Target, the ribosomal silencing factor RsfS from Gammaproteobacteria: MNTLNFIIEKLDDLKAMDILHLDVRGKSPITDDMVICTGTSNRHVSSMAQKLIDECKKSGIETFGEEGKATADWVVVDFGQVIVHLMQQDSREMYQLEKLWA

Starting binder, a nanobody: EVQLQASGGGFVQPGGSLRLSCAASGSTLNLVYVGWFRQAPGKEREFVSAILGPGGSLSYYADSVKGRFTISRDNSKNTVYLQMNSLRAEDTATYYCAPLFALYNKDDDDYWGQGTQVTVSS

Structure prediction before any mutation:
Amino acid sequence: MNTLNFIIEKLDDLKAMDILHLDVRGKSPITDDMVICTGTSNRHVSSMAQKLIDECKKSGIETFGEEGKATADWVVVDFGQVIVHLMQQDSREMYQLEKLWA
Amino acid sequence: EVQLQASGGGFVQPGGSLRLSCAASGSTLNLVYVGWFRQAPGKEREFVSAILGPGGSLSYYADSVKGRFTISRDNSKNTVYLQMNSLRAEDTATYYCAPLFALYNKDDDDYWGQGTQVTVSS
Repeated sequence: MNTLNFIIEKLDDLKAMDILHLDVRGKSPITDDMVICTGTSNRHVSSMAQKLIDECKKSGIETFGEEGKATADWVVVDFGQVIVHLMQQDSREMYQLEKLWA
Repeated sequence: EVQLQASGGGFVQPGGSLRLSCAASGSTLNLVYVGWFRQAPGKEREFVSAILGPGGSLSYYADSVKGRFTISRDNSKNTVYLQMNSLRAEDTATYYCAPLFALYNKDDDDYWGQGTQVTVSS
């Protein structure tokens, strides 16, 4: 199972909502894939981020960067080939990150 | 539509320093996925640096500038900075700030603006 599919599977297990994958290969200088999903609360977002990081580490997938867990309205995790955005619904609507790559 | 405007360029000797600014009109939302790009005469625009995330703690650099350039963001001023140290002649270019995808959407003039000229020469 490749890194992208592993991450999407784990996000689904963690009850992430509205999981969106964007293939940015050839469009972004910093990653190949972007995944955006929604959590129900700041605690759900923070918990998903930490558990995803832990599960990736167990499977040999390194975390190169992470920010936002303190407020958890938007947490970003950089796994190198994949960058994951975990957001509360209002933050997701405000930033509309998928439109930046559309 | 929100515009990003680069400024702070100038003439500097090799080994010198310069700080570029990228100001967003309107919303700070454009500052969460900002990249610096540069174009020397006769060359294609190339990626220099990027900053992302709500607090701006994730930063990325082209290999040619890593260790010499530092990207940062000041949300109170709605501005992204590029601190350029140890400048070299090959850093001479027009510098642009734009959304991170702008390099691959070359036909959309809304991304690229006028830029700011950096000239490194003795």

The site spans a target loop (G26 to I30), a strand surface (including E67, W74, V76, I83 and H85) and a helical stretch (M94 to W101). Numbering is sequential along each chain, with no antibody scheme. Substitutions are always in the binder, and each mutant is compared with the baseline, the best design so far. No binder here was made or assayed, so all structures and binding effects are predictions.

## Mutant 1

Binder L29 rests on target M94 and Y95, G56 makes a backbone hydrogen bond to target E67, and F101 lies against target L100 and W101. Should L29G with G56T and F101T be avoided?

Yes, predicted binding drops. T101 keeps the same partners, but G29 loses touch and T56 only grazes target E67. Lost hydrophobic packing and the lost hydrogen bond may both contribute.

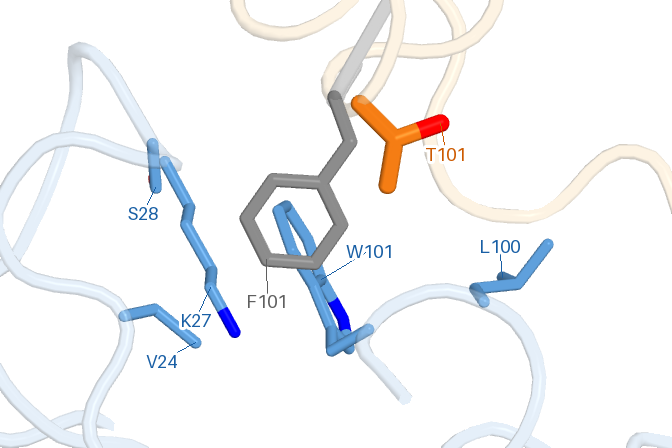
F101T near target L100 and W101, with the old side chain gray, the new one orange and target residues blue. In every panel, a dashed line is a polar contact in that particular model; the text follows the consensus of the predictions, so the two can differ.

## Mutant 2

Binder Y33 hydrogen-bonds to target H85 and also packs against target L97, L100 and W101. Binder L52 touches target V76, and binder F101 meets target L100 and W101. Is predicted binding tighter or looser after Y33H, L52F and F101L?

Looser, by prediction. The pose shifts, with F52 spreading over the strands and L101 moving to target L97. H33 keeps the hydrogen bond but no longer reaches the helix, a possible cost of the smaller ring.

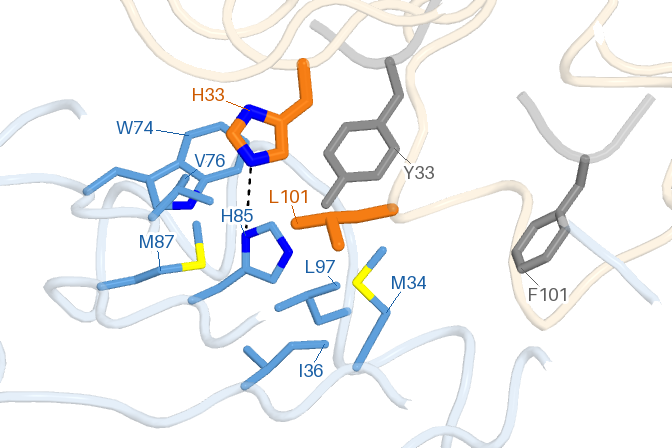
Y33H and F101L near target W74, H85 and L97.

## Mutant 3

Binder P54 sits against target E67 and W74, and binder Y104 covers target G26, K27 and S28. Could you tell me whether P54H with Y104Q is likely to hurt the interaction?

Yes, it is predicted to. H54 retains only target W74, and Q104 only target K27. Both fit less fully, and losing proline may also loosen CDR2.

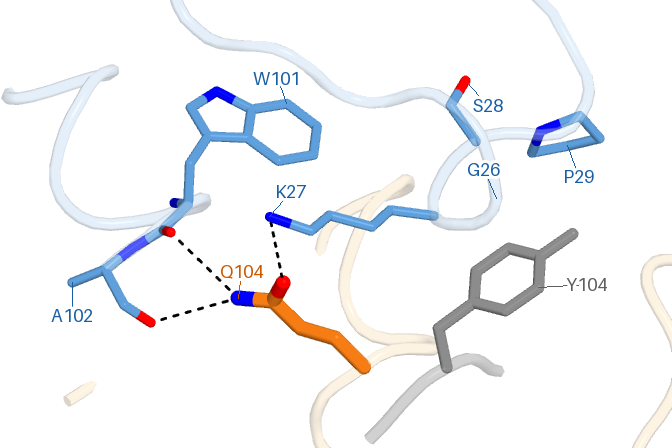
Y104Q beside target G26, K27 and S28.

## Mutant 4

Binder L52 touches target V76, while Y104 lies along the target loop. Would L52D with Y104L be expected to bind any differently from the baseline?

Yes, far more weakly in the model. No reliable pose emerges, so contacts cannot be read. Burying a charged aspartate against hydrophobic residues is a plausible cause, though it is not tested alone.

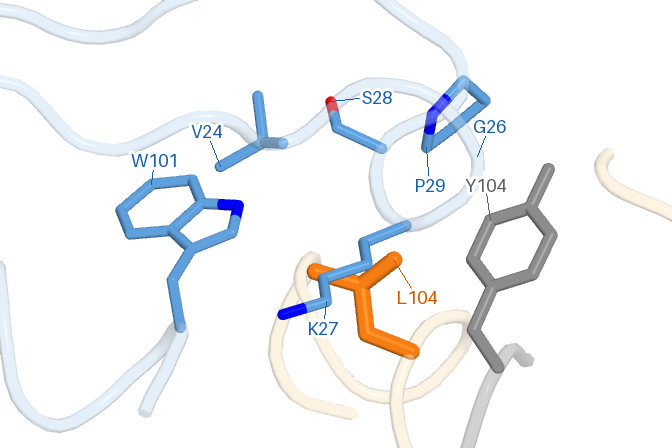
Y104L, laid onto the baseline pose, near target G26, K27 and S28.

## Mutant 5

The same binder residues change again: L52, on target V76, and Y104, on target G26 to S28. Is L52F with Y104E predicted to bind more tightly, and so worth synthesizing?

Probably not; predicted binding looks unchanged. F52 reaches target I30 and I83 as well as V76, while E104 makes no lasting contact. Extra hydrophobic packing may offset the loss, or both changes may matter little.

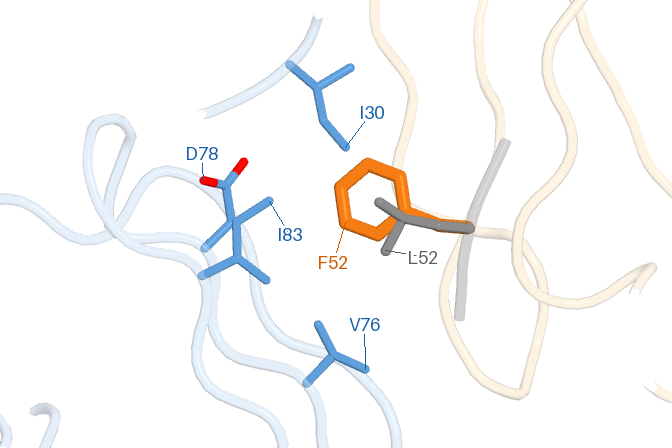
L52F among target I30, V76, D78 and I83.

## Mutant 6

Binder L58 packs against target G65 and V76. Should L58K be avoided?

Yes, predicted binding falls sharply, and the model cannot place the binder with confidence. Although acidic target residues lie nearby, the spot itself seems to need a nonpolar side chain.

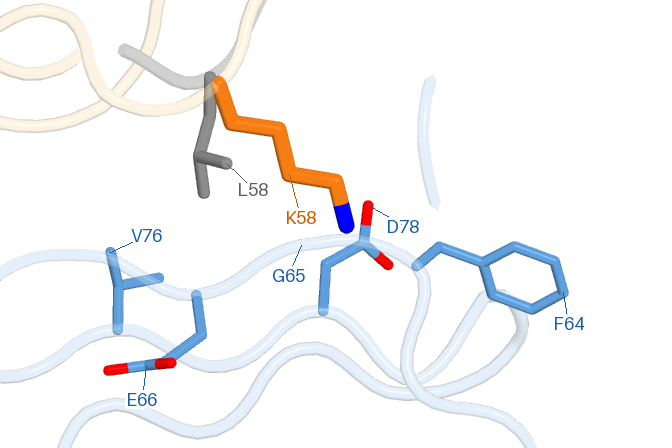
L58K, laid onto the baseline pose, near target G65, E66, V76 and D78.

## Mutant 7

Binder G55 hydrogen-bonds to target E67 through its backbone. Is the modelled binding tighter or looser after G55A?

Neither, really, as modelled. A55 keeps the bond and adds some packing on the same glutamate. This position apparently does not need glycine's flexibility.

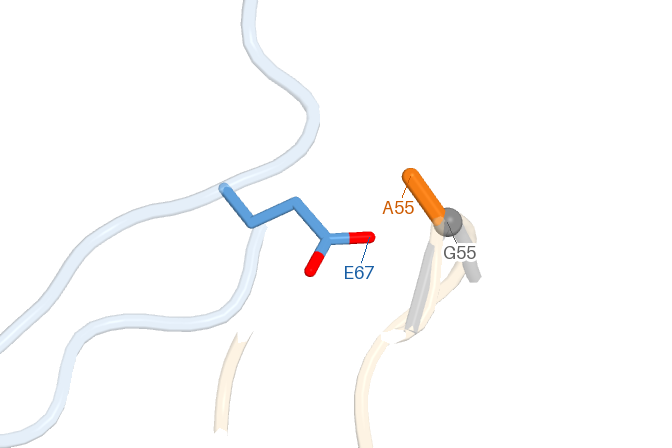
G55A beside target E67.

## Mutant 8

Binder F101 leans on target L100 and W101. Could you say whether F101L alone is likely to hurt?

No, the interaction is expected to stay about the same. Leucine covers both target residues, so an aromatic ring seems unnecessary. This also suggests that the loss in mutant 2 involves its other substitutions.

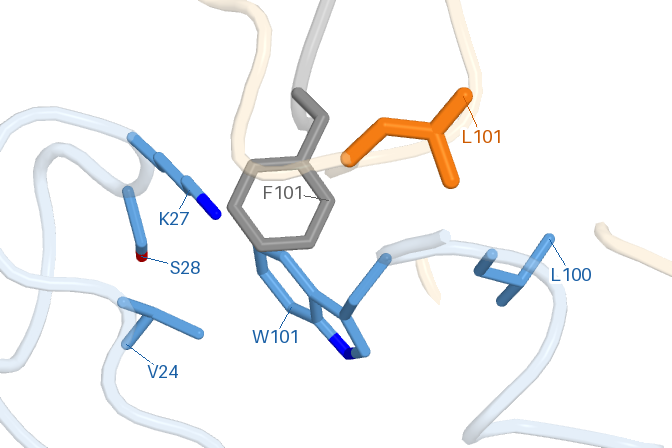
F101L against target L100 and W101.

## Mutant 9

Binder Y33 bridges target H85 and the helix, and binder L58 rests on target G65 and V76. Would Y33I with L58S change how strongly the binder is predicted to hold on?

Yes, it is predicted to bind much more weakly, with no trustworthy pose. Isoleucine cannot make tyrosine's hydrogen bond, and serine offers little hydrophobic surface. Either could be responsible.

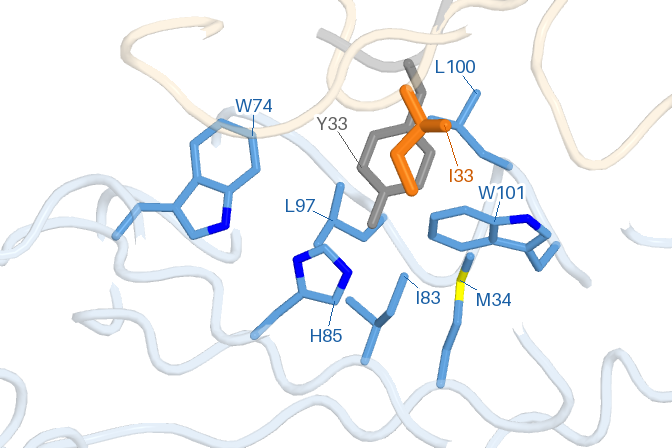
Y33I near target H85, L97, L100 and W101.

## Mutant 10

Binder P54 contacts target E67 and W74, and Y104 contacts target G26 to S28. Going by predicted affinity, is P54K with Y104L worth making?

No, it is predicted to bind worse. K54 forms a salt bridge with target D73 and packs against target W74 and Y95, while L104 keeps only target K27. The new charge pair apparently does not repay the loss of proline, tyrosine or both.

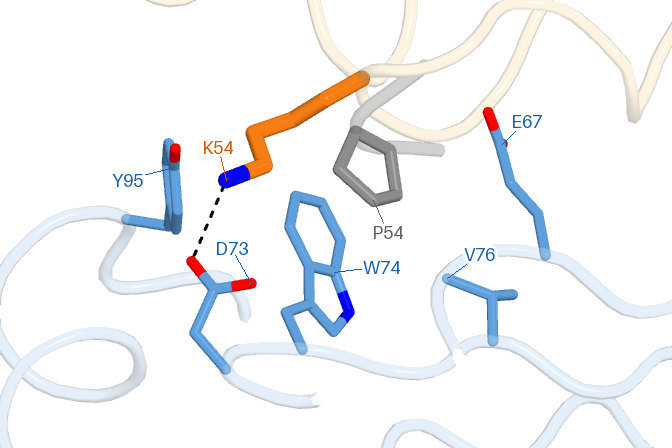
P54K near target D73, W74 and Y95.

## Mutant 11

Binder G55, like G56 and S57, makes a backbone hydrogen bond to target E67. Should G55P be avoided?

No, it boosts predicted binding, and this mutant becomes the baseline. Those backbone bonds disappear, and P55 merely brushes the target. However, binder P54 gains target G68 and V76, and binder L58 gains target E67. Proline may hold CDR2 in a shape that packs better, which alanine did not achieve.

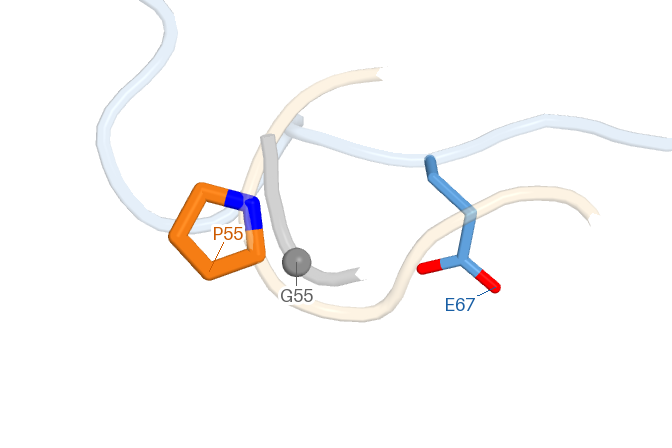
G55P beside target E67.

## Mutant 12

In the new baseline, binder F101 still meets target L100 and W101. Is computed binding tighter or looser after F101V?

Looser, the model predicts. Valine touches the same residues, so the contacts do not explain the drop. Like threonine in mutant 1, it branches right next to the backbone, which may suit this part of CDR3 poorly.

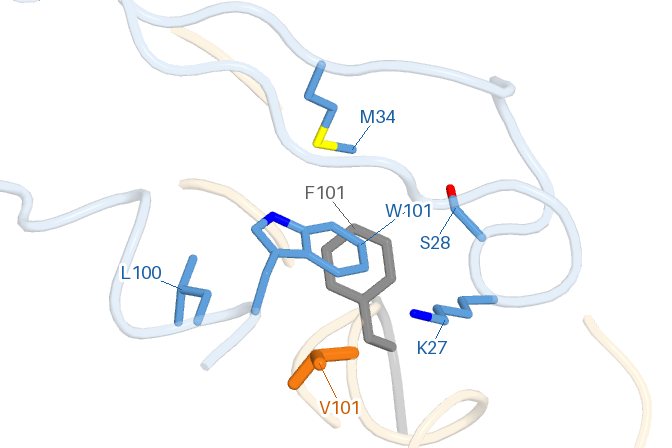
F101V near target L100 and W101.

## Mutant 13

Binder N30 has no consistent target contact, and binder L100 packs against target P29 and I30. Could you tell me whether N30Q with L100P is likely to hurt?

No, it is actually predicted to help, and both substitutions join the baseline. Q30 stays off the target, and P100 only skims the target loop. Binder Y33 gains a hydrogen bond to target S28 and packing on target I30, while binder L52 gains target I83. The benefit may be indirect, and neither substitution can be credited alone.

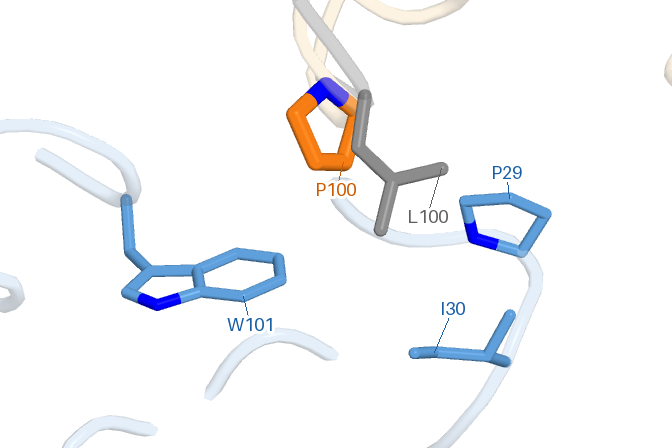
L100P near target P29, I30 and W101.

## Mutant 14

Binder A102 makes no stable contact with the target. Would A102G be expected to bind any differently from the baseline?

No, essentially no differently in the prediction. G102 just grazes target K27, and the missing methyl group probably contributed little.

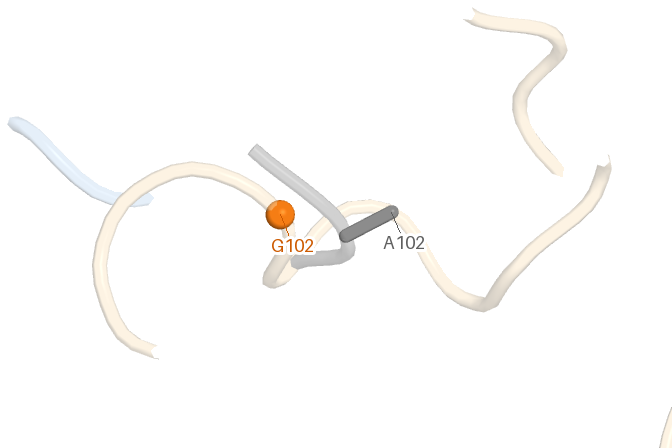
A102G, with no target residue close enough to be drawn.

## Mutant 15

Binder P54 now nestles against target G68, W74 and V76. Do the predictions make P54A worth synthesizing?

No, its predicted binding is weaker. Alanine keeps only target W74. This single substitution suggests that the proline ring supplies useful packing and rigidity, consistent with mutants 3 and 10.

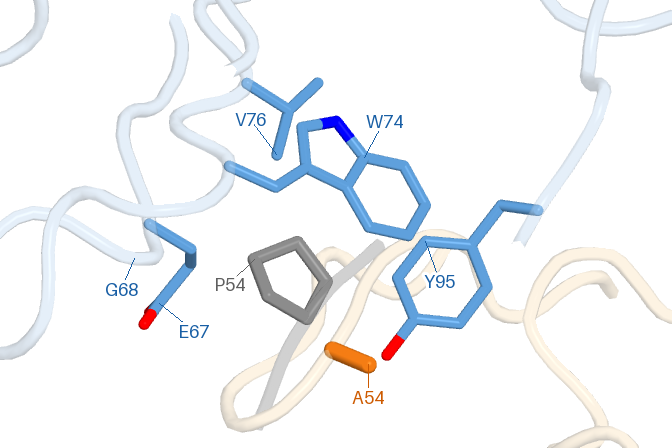
P54A near target G68, W74 and V76.

## Mutant 16

Binder L52 now touches target I83 and H85, P100 skims the target loop, and F101 rests on target L100. Should L52I with P100L and F101P be avoided?

No, predicted binding improves, and all three enter the baseline. I52 packs against target I30 and I83, the restored binder L100 against target P29, I30 and W101, and P101 against target L100 and W101. Binder Y33 gives up target S28 and I30 but regains packing on target H85. Moving the proline along may stiffen CDR3 while letting leucine fill the hydrophobic patch, though no substitution is isolated.

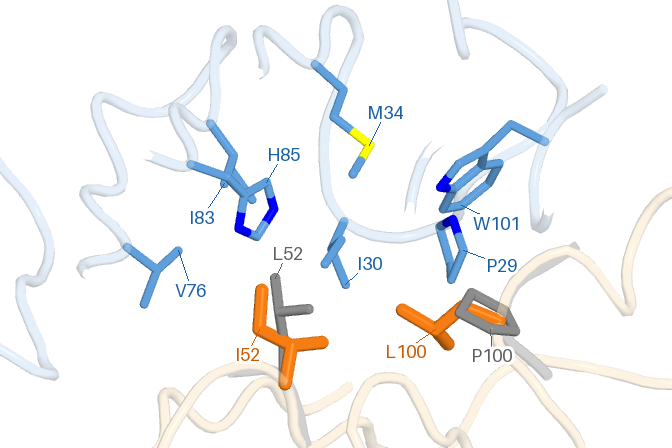
L52I and P100L among target P29, I30, I83 and W101.

## Mutant 17

Binder I52 contacts target I30 and I83, S57 lightly touches target E67, and binder L100 covers target P29, I30 and W101. Is predicted binding tighter or looser after I52F, S57P and L100P?

Much looser in the model, so the baseline stands. F52 reaches target M34 and H85, where binder Y33 loses its packing. P100 leaves the target loop, and P57 still only brushes target E67. Phenylalanine at 52 and proline at 100 each appeared earlier in a mutant without a net loss, so the cause may be their new surroundings or the proline at 57.

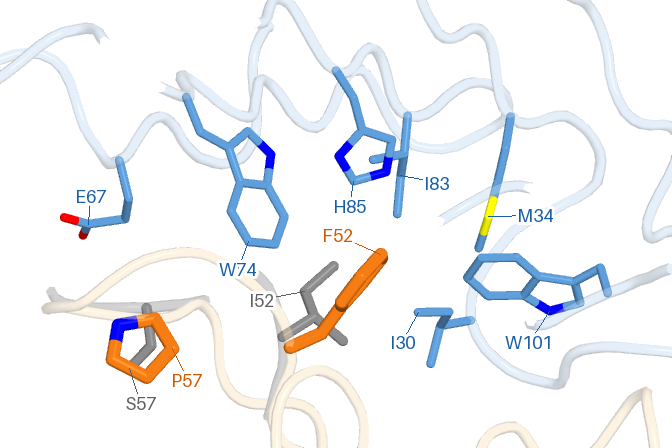
I52F and S57P near target I30, M34, E67 and H85.

## What the target asks of a binder

The best design overall is mutant 16, which carries N30Q, L52I, G55P and F101P and is predicted to bind far better than the start.

Final binder: EVQLQASGGGFVQPGGSLRLSCAASGSTLQLVYVGWFRQAPGKEREFVSAIIGPPGSLSYYADSVKGRFTISRDNSKNTVYLQMNSLRAEDTATYYCAPLPALYNKDDDDYWGQGTQVTVSS

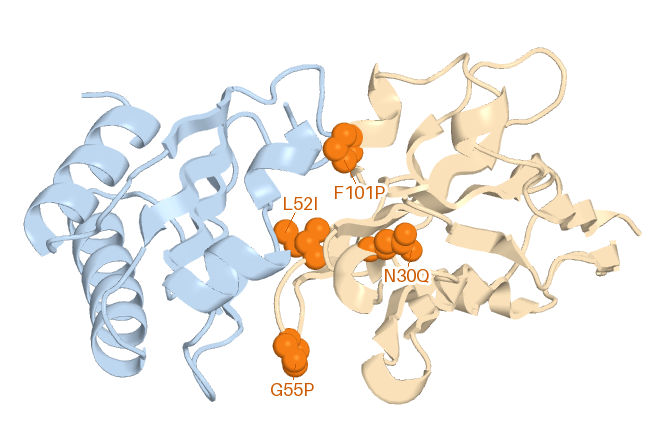
The final complex, with the target pale blue, the binder pale orange and side chains that differ from the start as orange spheres.

The predictions favor a largely hydrophobic interface on firmly shaped loops. At its center, binder Y33 combines a large ring with a hydrogen bond to target H85. In CDR2, they favor a nonpolar residue at 52 for target I30 and I83, prolines at 54 and 55, and leucine at 58 over target G65 and V76. In CDR3, the best pairing is leucine at 100 and proline at 101, covering target P29, I30, L100 and W101.

Around the edge, binder L29 and V32 meet target Y95, and binder Y104 meets target K27. Framework residues F47 and Y60, never varied, hold the target loop, with Y60 also hydrogen-bonding to target D78.

The clearest predicted liabilities are lysine at binder position 58, alanine at 54 and valine at 101. Evidence from combined substitutions also argues against aspartate at 52, serine at 58 and replacing Y33. A new salt bridge or a longer list of contacts does not by itself mean better predicted binding.